# A nanobody against a DUF86 domain-containing protein

A proline sits in a short loop at one edge of this binding site, its nonpolar ring beside a stretch of helices rich in acidic side chains. The target is a DUF86 domain-containing protein from Methanomicrobiales, possibly one domain of it, and the binder is a nanobody, numbered sequentially along its chain. All structures and binding effects here come from computation, and none is measured.

Target sequence: MNSRDVAYLKHILEAISYIEDFSEKIGSADELKSHPLERAGIERMLTIIGEAAKNISPDMRKEFSNLPWREITGMRDKIMHHYFGVDYEAVYETVIHDIPELKKEIAGILKELEK

Starting nanobody: QVQLQESGGGLVAAGGSLRLSCAASGNSFRFLTFGWYRQAPGKERELVASITSYGRTNYADSVKGRFTISRDNAKNTVYLAMASLKPEDTAVYYCAARFGLGLDGPGNRPSDYDYWGQGTQVTVSS

Structure prediction before any mutation:
């Protein structure tokens, strides 16, 4: 077990908590479009999650292969290379549907490692 | 590792209905996008319907309005409800899965799917 892996996992959870704060009053993709400060914060935190996931060791990712590590690590690139802005619906769906499941899984990994 | 098992195929008269099921094993279901593909003899596999991890659906033009894809996250199962069946719907139907998050979009290329079931035969008699 790599102590750097634990730190990156905790960074992912911290970024998720910021996403939850930024999105707490956003109920649709259209609302995300009309809340540019919250949207920018969410996109930044998704980028941070992707970068943190890239730094988690291959052995850790292999042990917890039920997570979509390839897709998670790709989030930064999908956000940063969009010339007309990120698809608000794609961001909203990620926040509403993927982030809660990712939070559960990352917290579970940390509990397993602390045994 | 994801394992997929189709069921619900069989013989049905034209105009009839069938419901296919795809049971997924493992603990990845909530991150998976699913597709139903079909292959008639001598033809390539073709997409019938897909559903993302977050519930967005897509249908081939030939089945729009007749087929419905759905998912039950509690049962780790994906369904294909087929109505108004035609002889041209006769094929082996395959369940397929891939990982996908909201930012990945609903991509439905067959080469993107990593997990495949063994298939279930649907035969529609005239």
């Amino acid at each position: 077990m790599n102590s750097r892996d634990v730190a990156y996992l905790k960074h992912i959870l911290e970024a998720i908590s910021y996403i939850e704060d930024f999105s707490e009053k956003i109920g649709s993709a259209d609302e995300l479009k009309s809340h540019p400060l919250e949207r920018a914060g969410i996109e930044r935190m998704l980028t941070i999650i992707g970068e943190a996931a890239k730094n988690i060791s291959p052995d850790m990712r292999k042990e917890f292969s039920n997570l979509p590590w390839r897709e998670i690590t790709g989030m930064r690139d999908k956000i940063m290379h969009h010339y007309f802005g990120v698809d608000y619906e794609a961001v909203y769906e990620t926040v509403i549907h993927d982030i809660p499941e990712l939070k559960k899984e990352i917290a579970g990994i940390l509990k397993e490692l602390e045994k | 590792q994801v394992q997929l098992q189709e069921s619900g195929g069989g013989l049905v008269a034209a105009g009839g209905s069938l419901r296919l099921s795809c049971a997924a094993s493992g603990n990845s279901f909530r991150f998976l996008t699913f597709g139903w593909y079909r292959q008639a003899p001598g033809k390539e596999r073709e997409l019938v319907a897909s559903i993302t991890s977050y519930g967005r659906t897509n249908y081939a033009d030939s089945v729009k309005g007749r087929f419905t894809i759905s998912r039950d996250n509690a049962k780790n199962t994906v369904y294909l409800a087929m109505a108004s069946l035609k002889p041209e719907d006769t094929a082996v139907y395959y369940c397929a899965a891939r990982f996908g998050l909201g930012l990945d979009g609903p991509g439905n290329r067959p080469s993107d799917y990593d997990y495949w079931g063994q298939g279930t035969q649907v035969t529609v008699s005239s």

That proline is the target's P68. In the starting design, which is the first running best, the binder's F31 (CDR1), F99 and L101 (both CDR3) gather around it. The rest of the CDR3 tip lies along the target's helices, and CDR2 reaches the target's E93 and H97.

## The contact loops, CDR1 to CDR3

Predicted binding after S28Y+F99N+L103G is far worse than that of the running best. The variant has no reliable pose, so only the old contacts can be read. S28 hydrogen-bonds to the backbone of the target's N66, F99 rests on its N66, P68 and E71, and L103 fills a nonpolar patch at its M75, I79, A90 and V91. Stripping away two hydrophobic side chains is a plausible cause, though the changes cannot be separated.

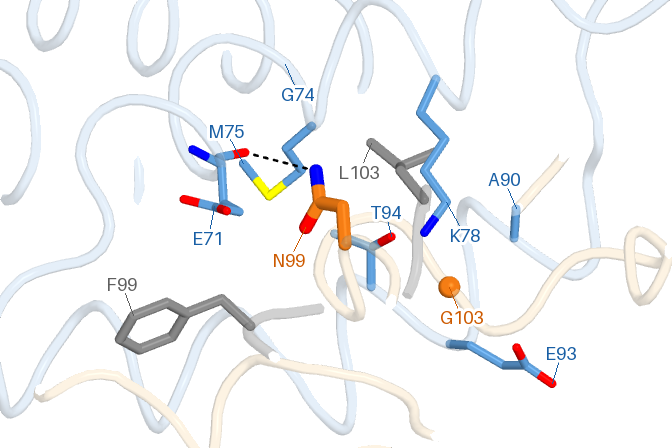
L103G and F99N near the target's E71, M75 and A90, with old side chains gray, new ones orange and target residues blue. Dashes in these pictures mark polar contacts in a single prediction; the description keeps to bonds found in a majority of the models.

With S28T+F31T+Y54F in place, modelled binding is much weaker than for the running best, and the complex is too uncertain to interpret. The F31 ring ordinarily lies against the target's L67, P68, E101 and E105, a span threonine is unlikely to cover. The other changes are milder, adding a methyl by the target's N66 and removing a hydroxyl by its E93 and H97, but either may contribute.

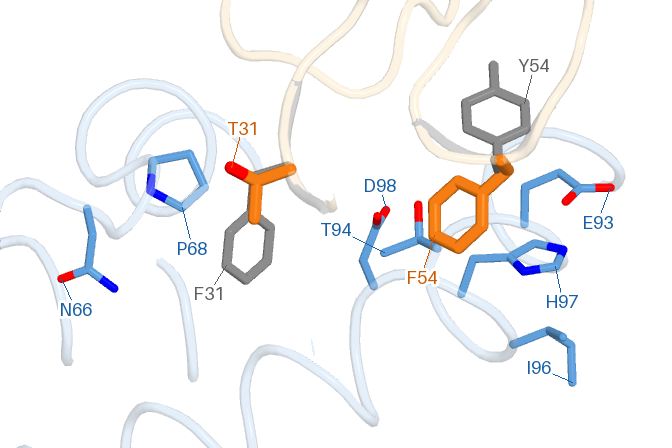
F31T and Y54F laid onto the earlier pose, near the target's P68, E93 and H97.

The N27I+F99L+G100F variant is predicted to bind far less strongly. No dependable placement emerges. In the running best, N27 leans on the target's N66 and G100 only grazes its E71. A large ring in place of glycine may distort CDR3, while leucine at 99 gives up the flat face that meets the target's P68.

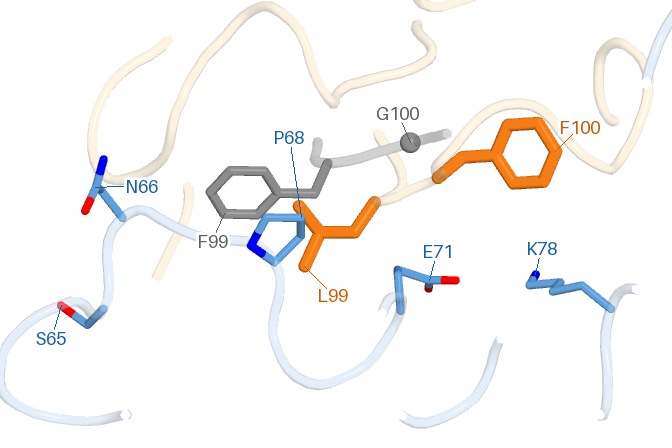
F99L and G100F near the target's N66, P68 and E71.

Bottom line on R30Q+F99I+G100S: poorer predicted binding. Q30 still touches the target's E101, and S100 brushes its E71 as glycine does. I99 keeps the target's P68 and E71 but no longer reaches N66. The binder's L103 picks up the target's K78, but F31 slips off L67 and E105, and D104 off E71. The fit around the proline loop appears to loosen.

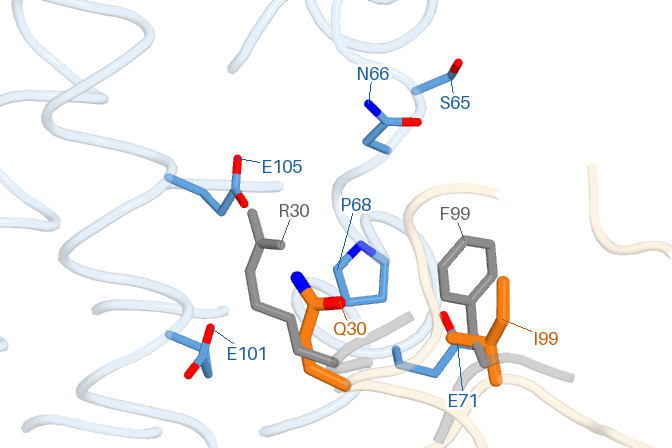
R30Q and F99I near the target's N66, P68 and E101.

## Side chains facing the proline and the helices

For F31K+L103M+D104W, the computed consequence for complex formation is a large loss, with no trustworthy pose. Lysine puts a charge where F31 meets the target's L67 and P68, methionine replaces the branched leucine in the M75 patch, and tryptophan removes the salt bridge from D104 to the target's K78. Which matters most is unresolved.

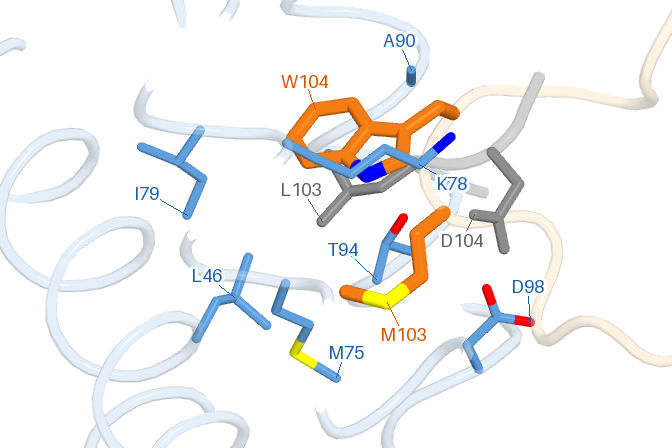
L103M and D104W near the target's M75, K78 and I79.

Given L101N, the model expects greatly diminished binding. This single change leaves the binder without a settled position. L101 nestles among the target's P68, E71, I72, M75 and D98. Asparagine is similar in size but polar, which suggests that this spot needs a hydrophobic side chain despite the acids around it.

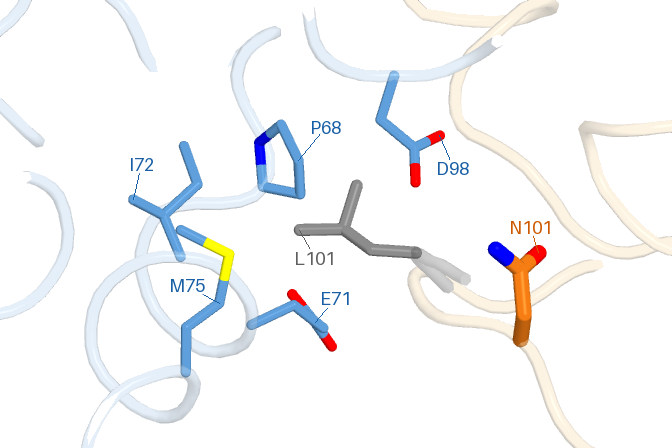
L101N laid onto the earlier pose, among the target's P68, I72 and M75.

Binding after R30D+Y54W+F99G is computed to be far worse than that of the running best, and the geometry is undetermined. Aspartate brings a negative charge to where R30 touches the target's E101, and glycine removes the whole ring from its P68. Either could be costly, so little can be inferred about tryptophan beside the target's E93 and H97.

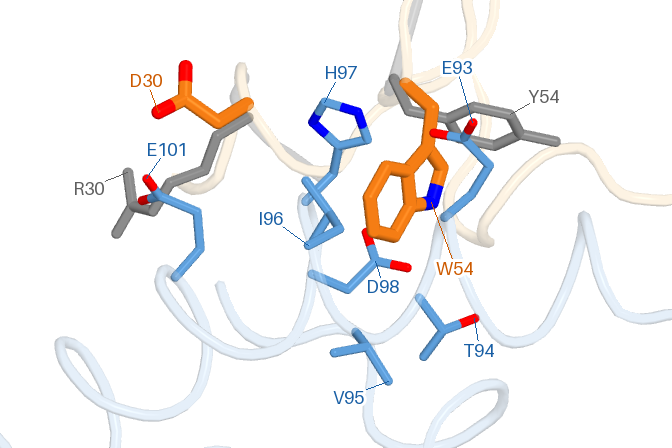
Y54W and R30D laid onto the earlier pose, near the target's E93, H97 and E101.

With F31Y alone, predicted binding is much weaker than for the running best. One added hydroxyl is enough to leave no credible pose. The F31 ring presumably fits so closely against the target's L67, P68, E101 and E105 that the oxygen either clashes or is buried without a partner.

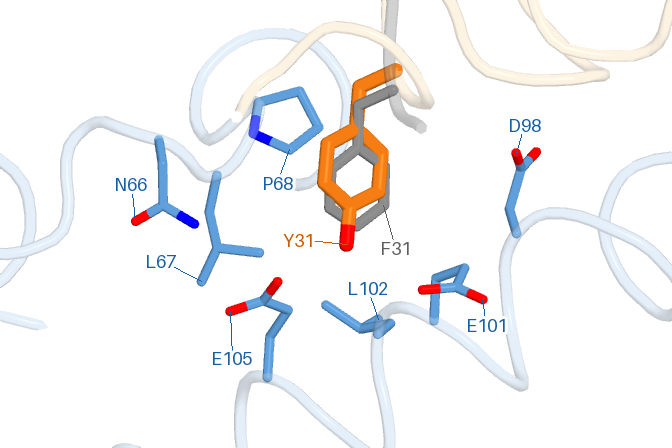
F31Y near the target's L67, P68, E101 and E105.

## The CDR3 tip

The G102A variant is expected to bind more strongly, and becomes the running best. Alanine keeps the backbone hydrogen bond to the target's D98 and adds contact with its A90, E93 and T94. The neighbouring binder residue L103 gives up the target's V91 and a backbone hydrogen bond to T94. The methyl probably fills a small gap, and may also steady the loop.

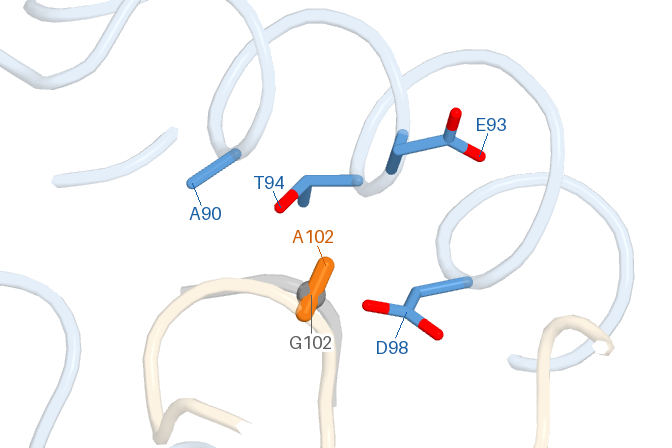
G102A near the target's A90, E93, T94 and D98.

The verdict on R30Y+L101A+L103M is much poorer predicted binding, without a usable pose. In the running best, R30 now forms a salt bridge with the target's E101, which tyrosine cannot make. Alanine at 101 is nonpolar but likely too short to reach the target's P68 and I72, and methionine reshapes the contact with its M75 and I79.

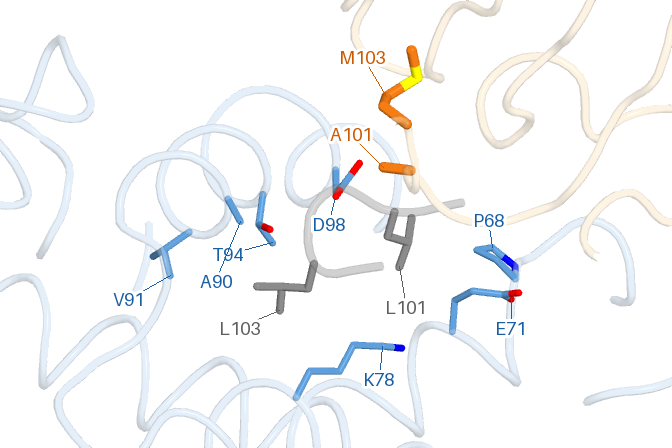
L103M and L101A laid onto the earlier pose, near the target's P68, K78 and V91.

For L101I+D104L+G107V, the computed consequence is a gain in binding, and all three changes carry forward. I101 keeps leucine's contacts with the target's P68, E71, I72 and D98. L104 lies against the target's E71 and K78 without the former salt bridge, and V107 makes no lasting contact.

Elsewhere, the binder's R98 pairs with the target's E71, while also approaching the like charge of R70, and F99 reaches L67. The binder's A102 and L103 lose the target's T94 and A90 respectively. Removing an acid from beside E71 may outweigh the lost salt bridge, but no variant isolates that effect.

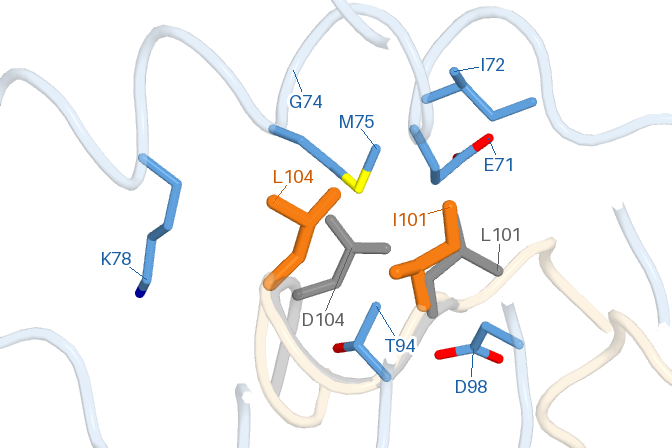
L101I and D104L near the target's E71, I72 and K78.

## The proline loop and the acidic helix

Given N27L+S28N+Y54W, the model expects improved binding, and this variant becomes the running best. Where serine bonds to the backbone of the target's N66, N28 makes a backbone-to-backbone bond there and also hydrogen-bonds to the target's E101 and E105. L27 only skims the target's S65 and N66, and W54 takes over tyrosine's contacts with E93 and H97.

The binder's F31 trades the target's E105 for D98, and its R56 gains a salt bridge to the target's E89. The new bonds from N28 are an attractive explanation, although the credit belongs to the set.

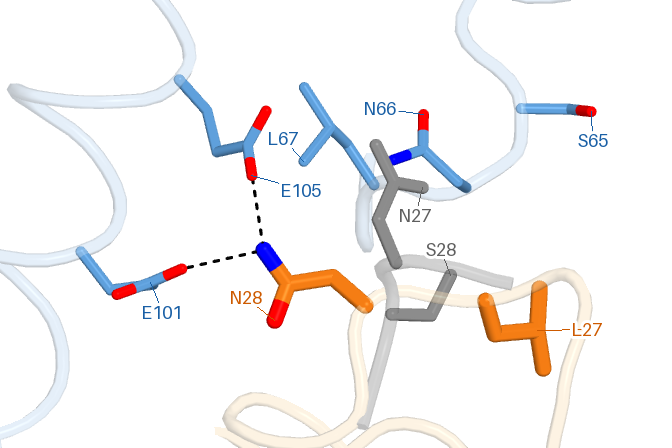
S28N and N27L near the target's N66, E101 and E105.

Predicted binding after N28P+F31Y+F99Y is far worse than that of the running best, with no clear docking arrangement. Proline lacks both a backbone NH and an amide side chain, so it cannot reproduce the bonds from N28 to the target. Both rings beside the target's P68 gain hydroxyls, and F31Y is already very costly on its own in the starting design.

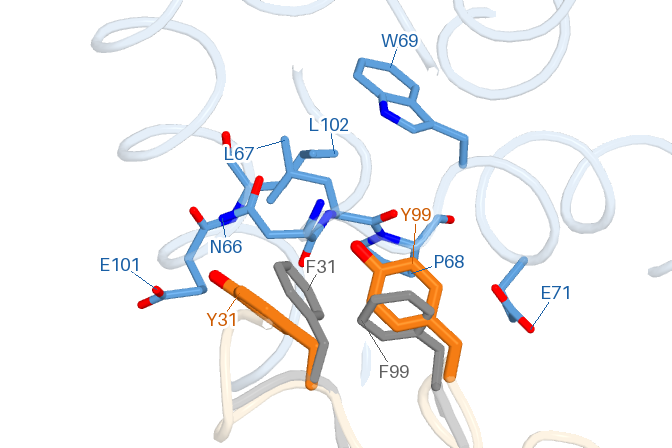
F31Y and F99Y laid onto the earlier pose, around the target's L67 and P68.

With R30S+F99Y+A102T in place, modelled binding is much weaker than for the running best. S30 touches the target's E101 but forms no salt bridge, and Y99 keeps its P68 and E71 while losing N66 and L67. The binder's N28 also lets go of the target's E101 and its backbone bond to N66. T102 adds a hydrogen bond to the target's D98, apparently too little to offset the loosened hold on the proline loop.

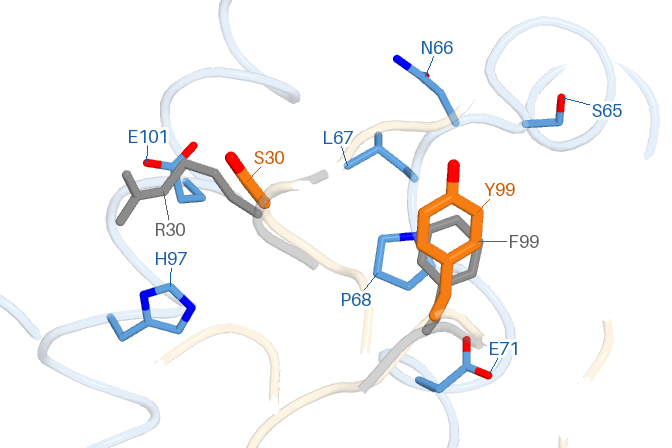
F99Y and R30S near the target's N66, P68 and E101.

The F31V+F99L+I101R variant is predicted to bind far less strongly, and its placement is uncertain. All three side chains around the target's P68 change at once: two rings shrink, and isoleucine gives way to a long, charged residue. The target's E71 and D98 might seem to invite arginine, but its P68 and I72 probably call for nonpolar contact.

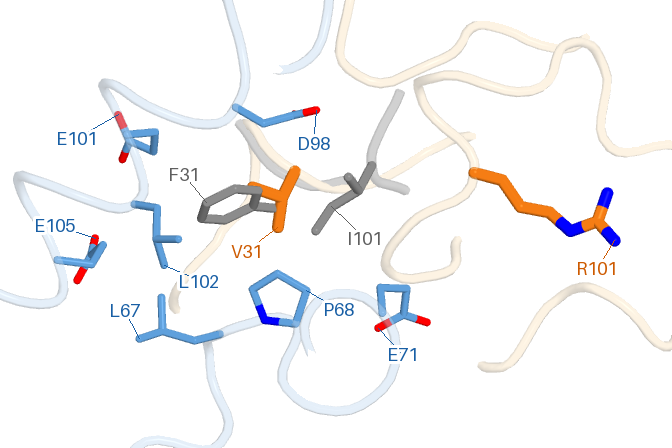
I101R and F31V laid onto the earlier pose, near the target's P68, E71 and D98.

Bottom line on R30E+F99Y+L103I: much poorer computed binding, and no pose firm enough to read. Glutamate turns the attraction to the target's E101 into a likely repulsion, and tyrosine again adds a hydroxyl near its P68. Isoleucine shifts the branch point of L103, which in the running best fits among the target's M75, K78, I79, V86, V91 and T94.

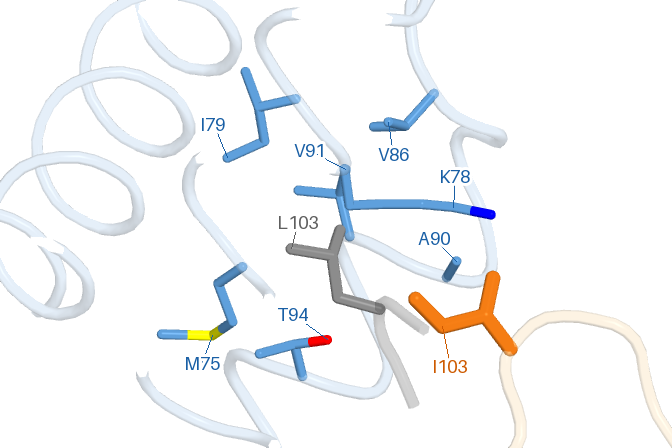
L103I laid onto the earlier pose, among the target's M75, I79, V86 and V91.

## The complex as a whole

The best design carries N27L+S28N+Y54W+L101I+G102A+D104L+G107V. It is predicted to bind far better than the start, and its interface is modelled with confidence.

Final nanobody: QVQLQESGGGLVAAGGSLRLSCAASGLNFRFLTFGWYRQAPGKERELVASITSWGRTNYADSVKGRFTISRDNAKNTVYLAMASLKPEDTAVYYCAARFGIALLGPVNRPSDYDYWGQGTQVTVSS

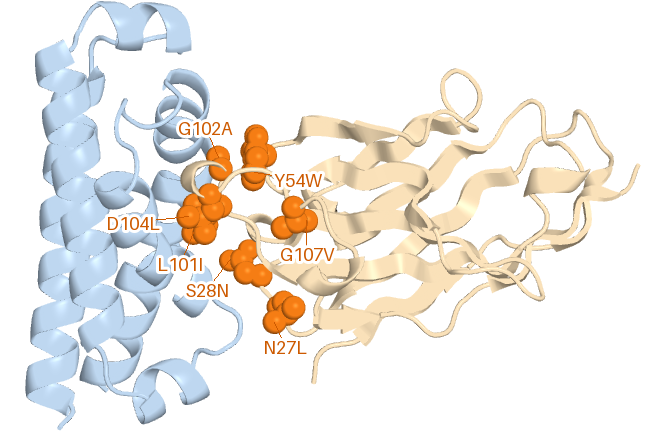
The final complex, with the target pale blue, the binder pale orange and side chains that differ from the start as orange spheres.

## What this target wants

The predictions favor a close nonpolar fit around the target's P68, with phenylalanine at binder positions 31 and 99 and leucine or isoleucine at 101. Along the helices they favor alanine at 102, whose backbone bonds to the target's D98, and leucine at 103 in the patch formed by the target's M75, I79 and V91. Single changes support the choices at 31, 101 and 102, while those at 99 and 103 rest on combined changes.

Around this core, the favored design meets the target's acids with donors and positive charge: the binder's N28 at E101 and E105, R30 at E101, R56 at E89 and R98 at E71. The binder's D114 pairs with the target's R70. Tryptophan at 54 and leucine at 104 suit the model, though each arrives with other changes.

The predictions argue most clearly against a hydroxyl on the binder's F31 ring and a polar side chain at its position 101. Less directly, they warn against replacing the binder's F99 or L103, or giving up its positive charge at 30.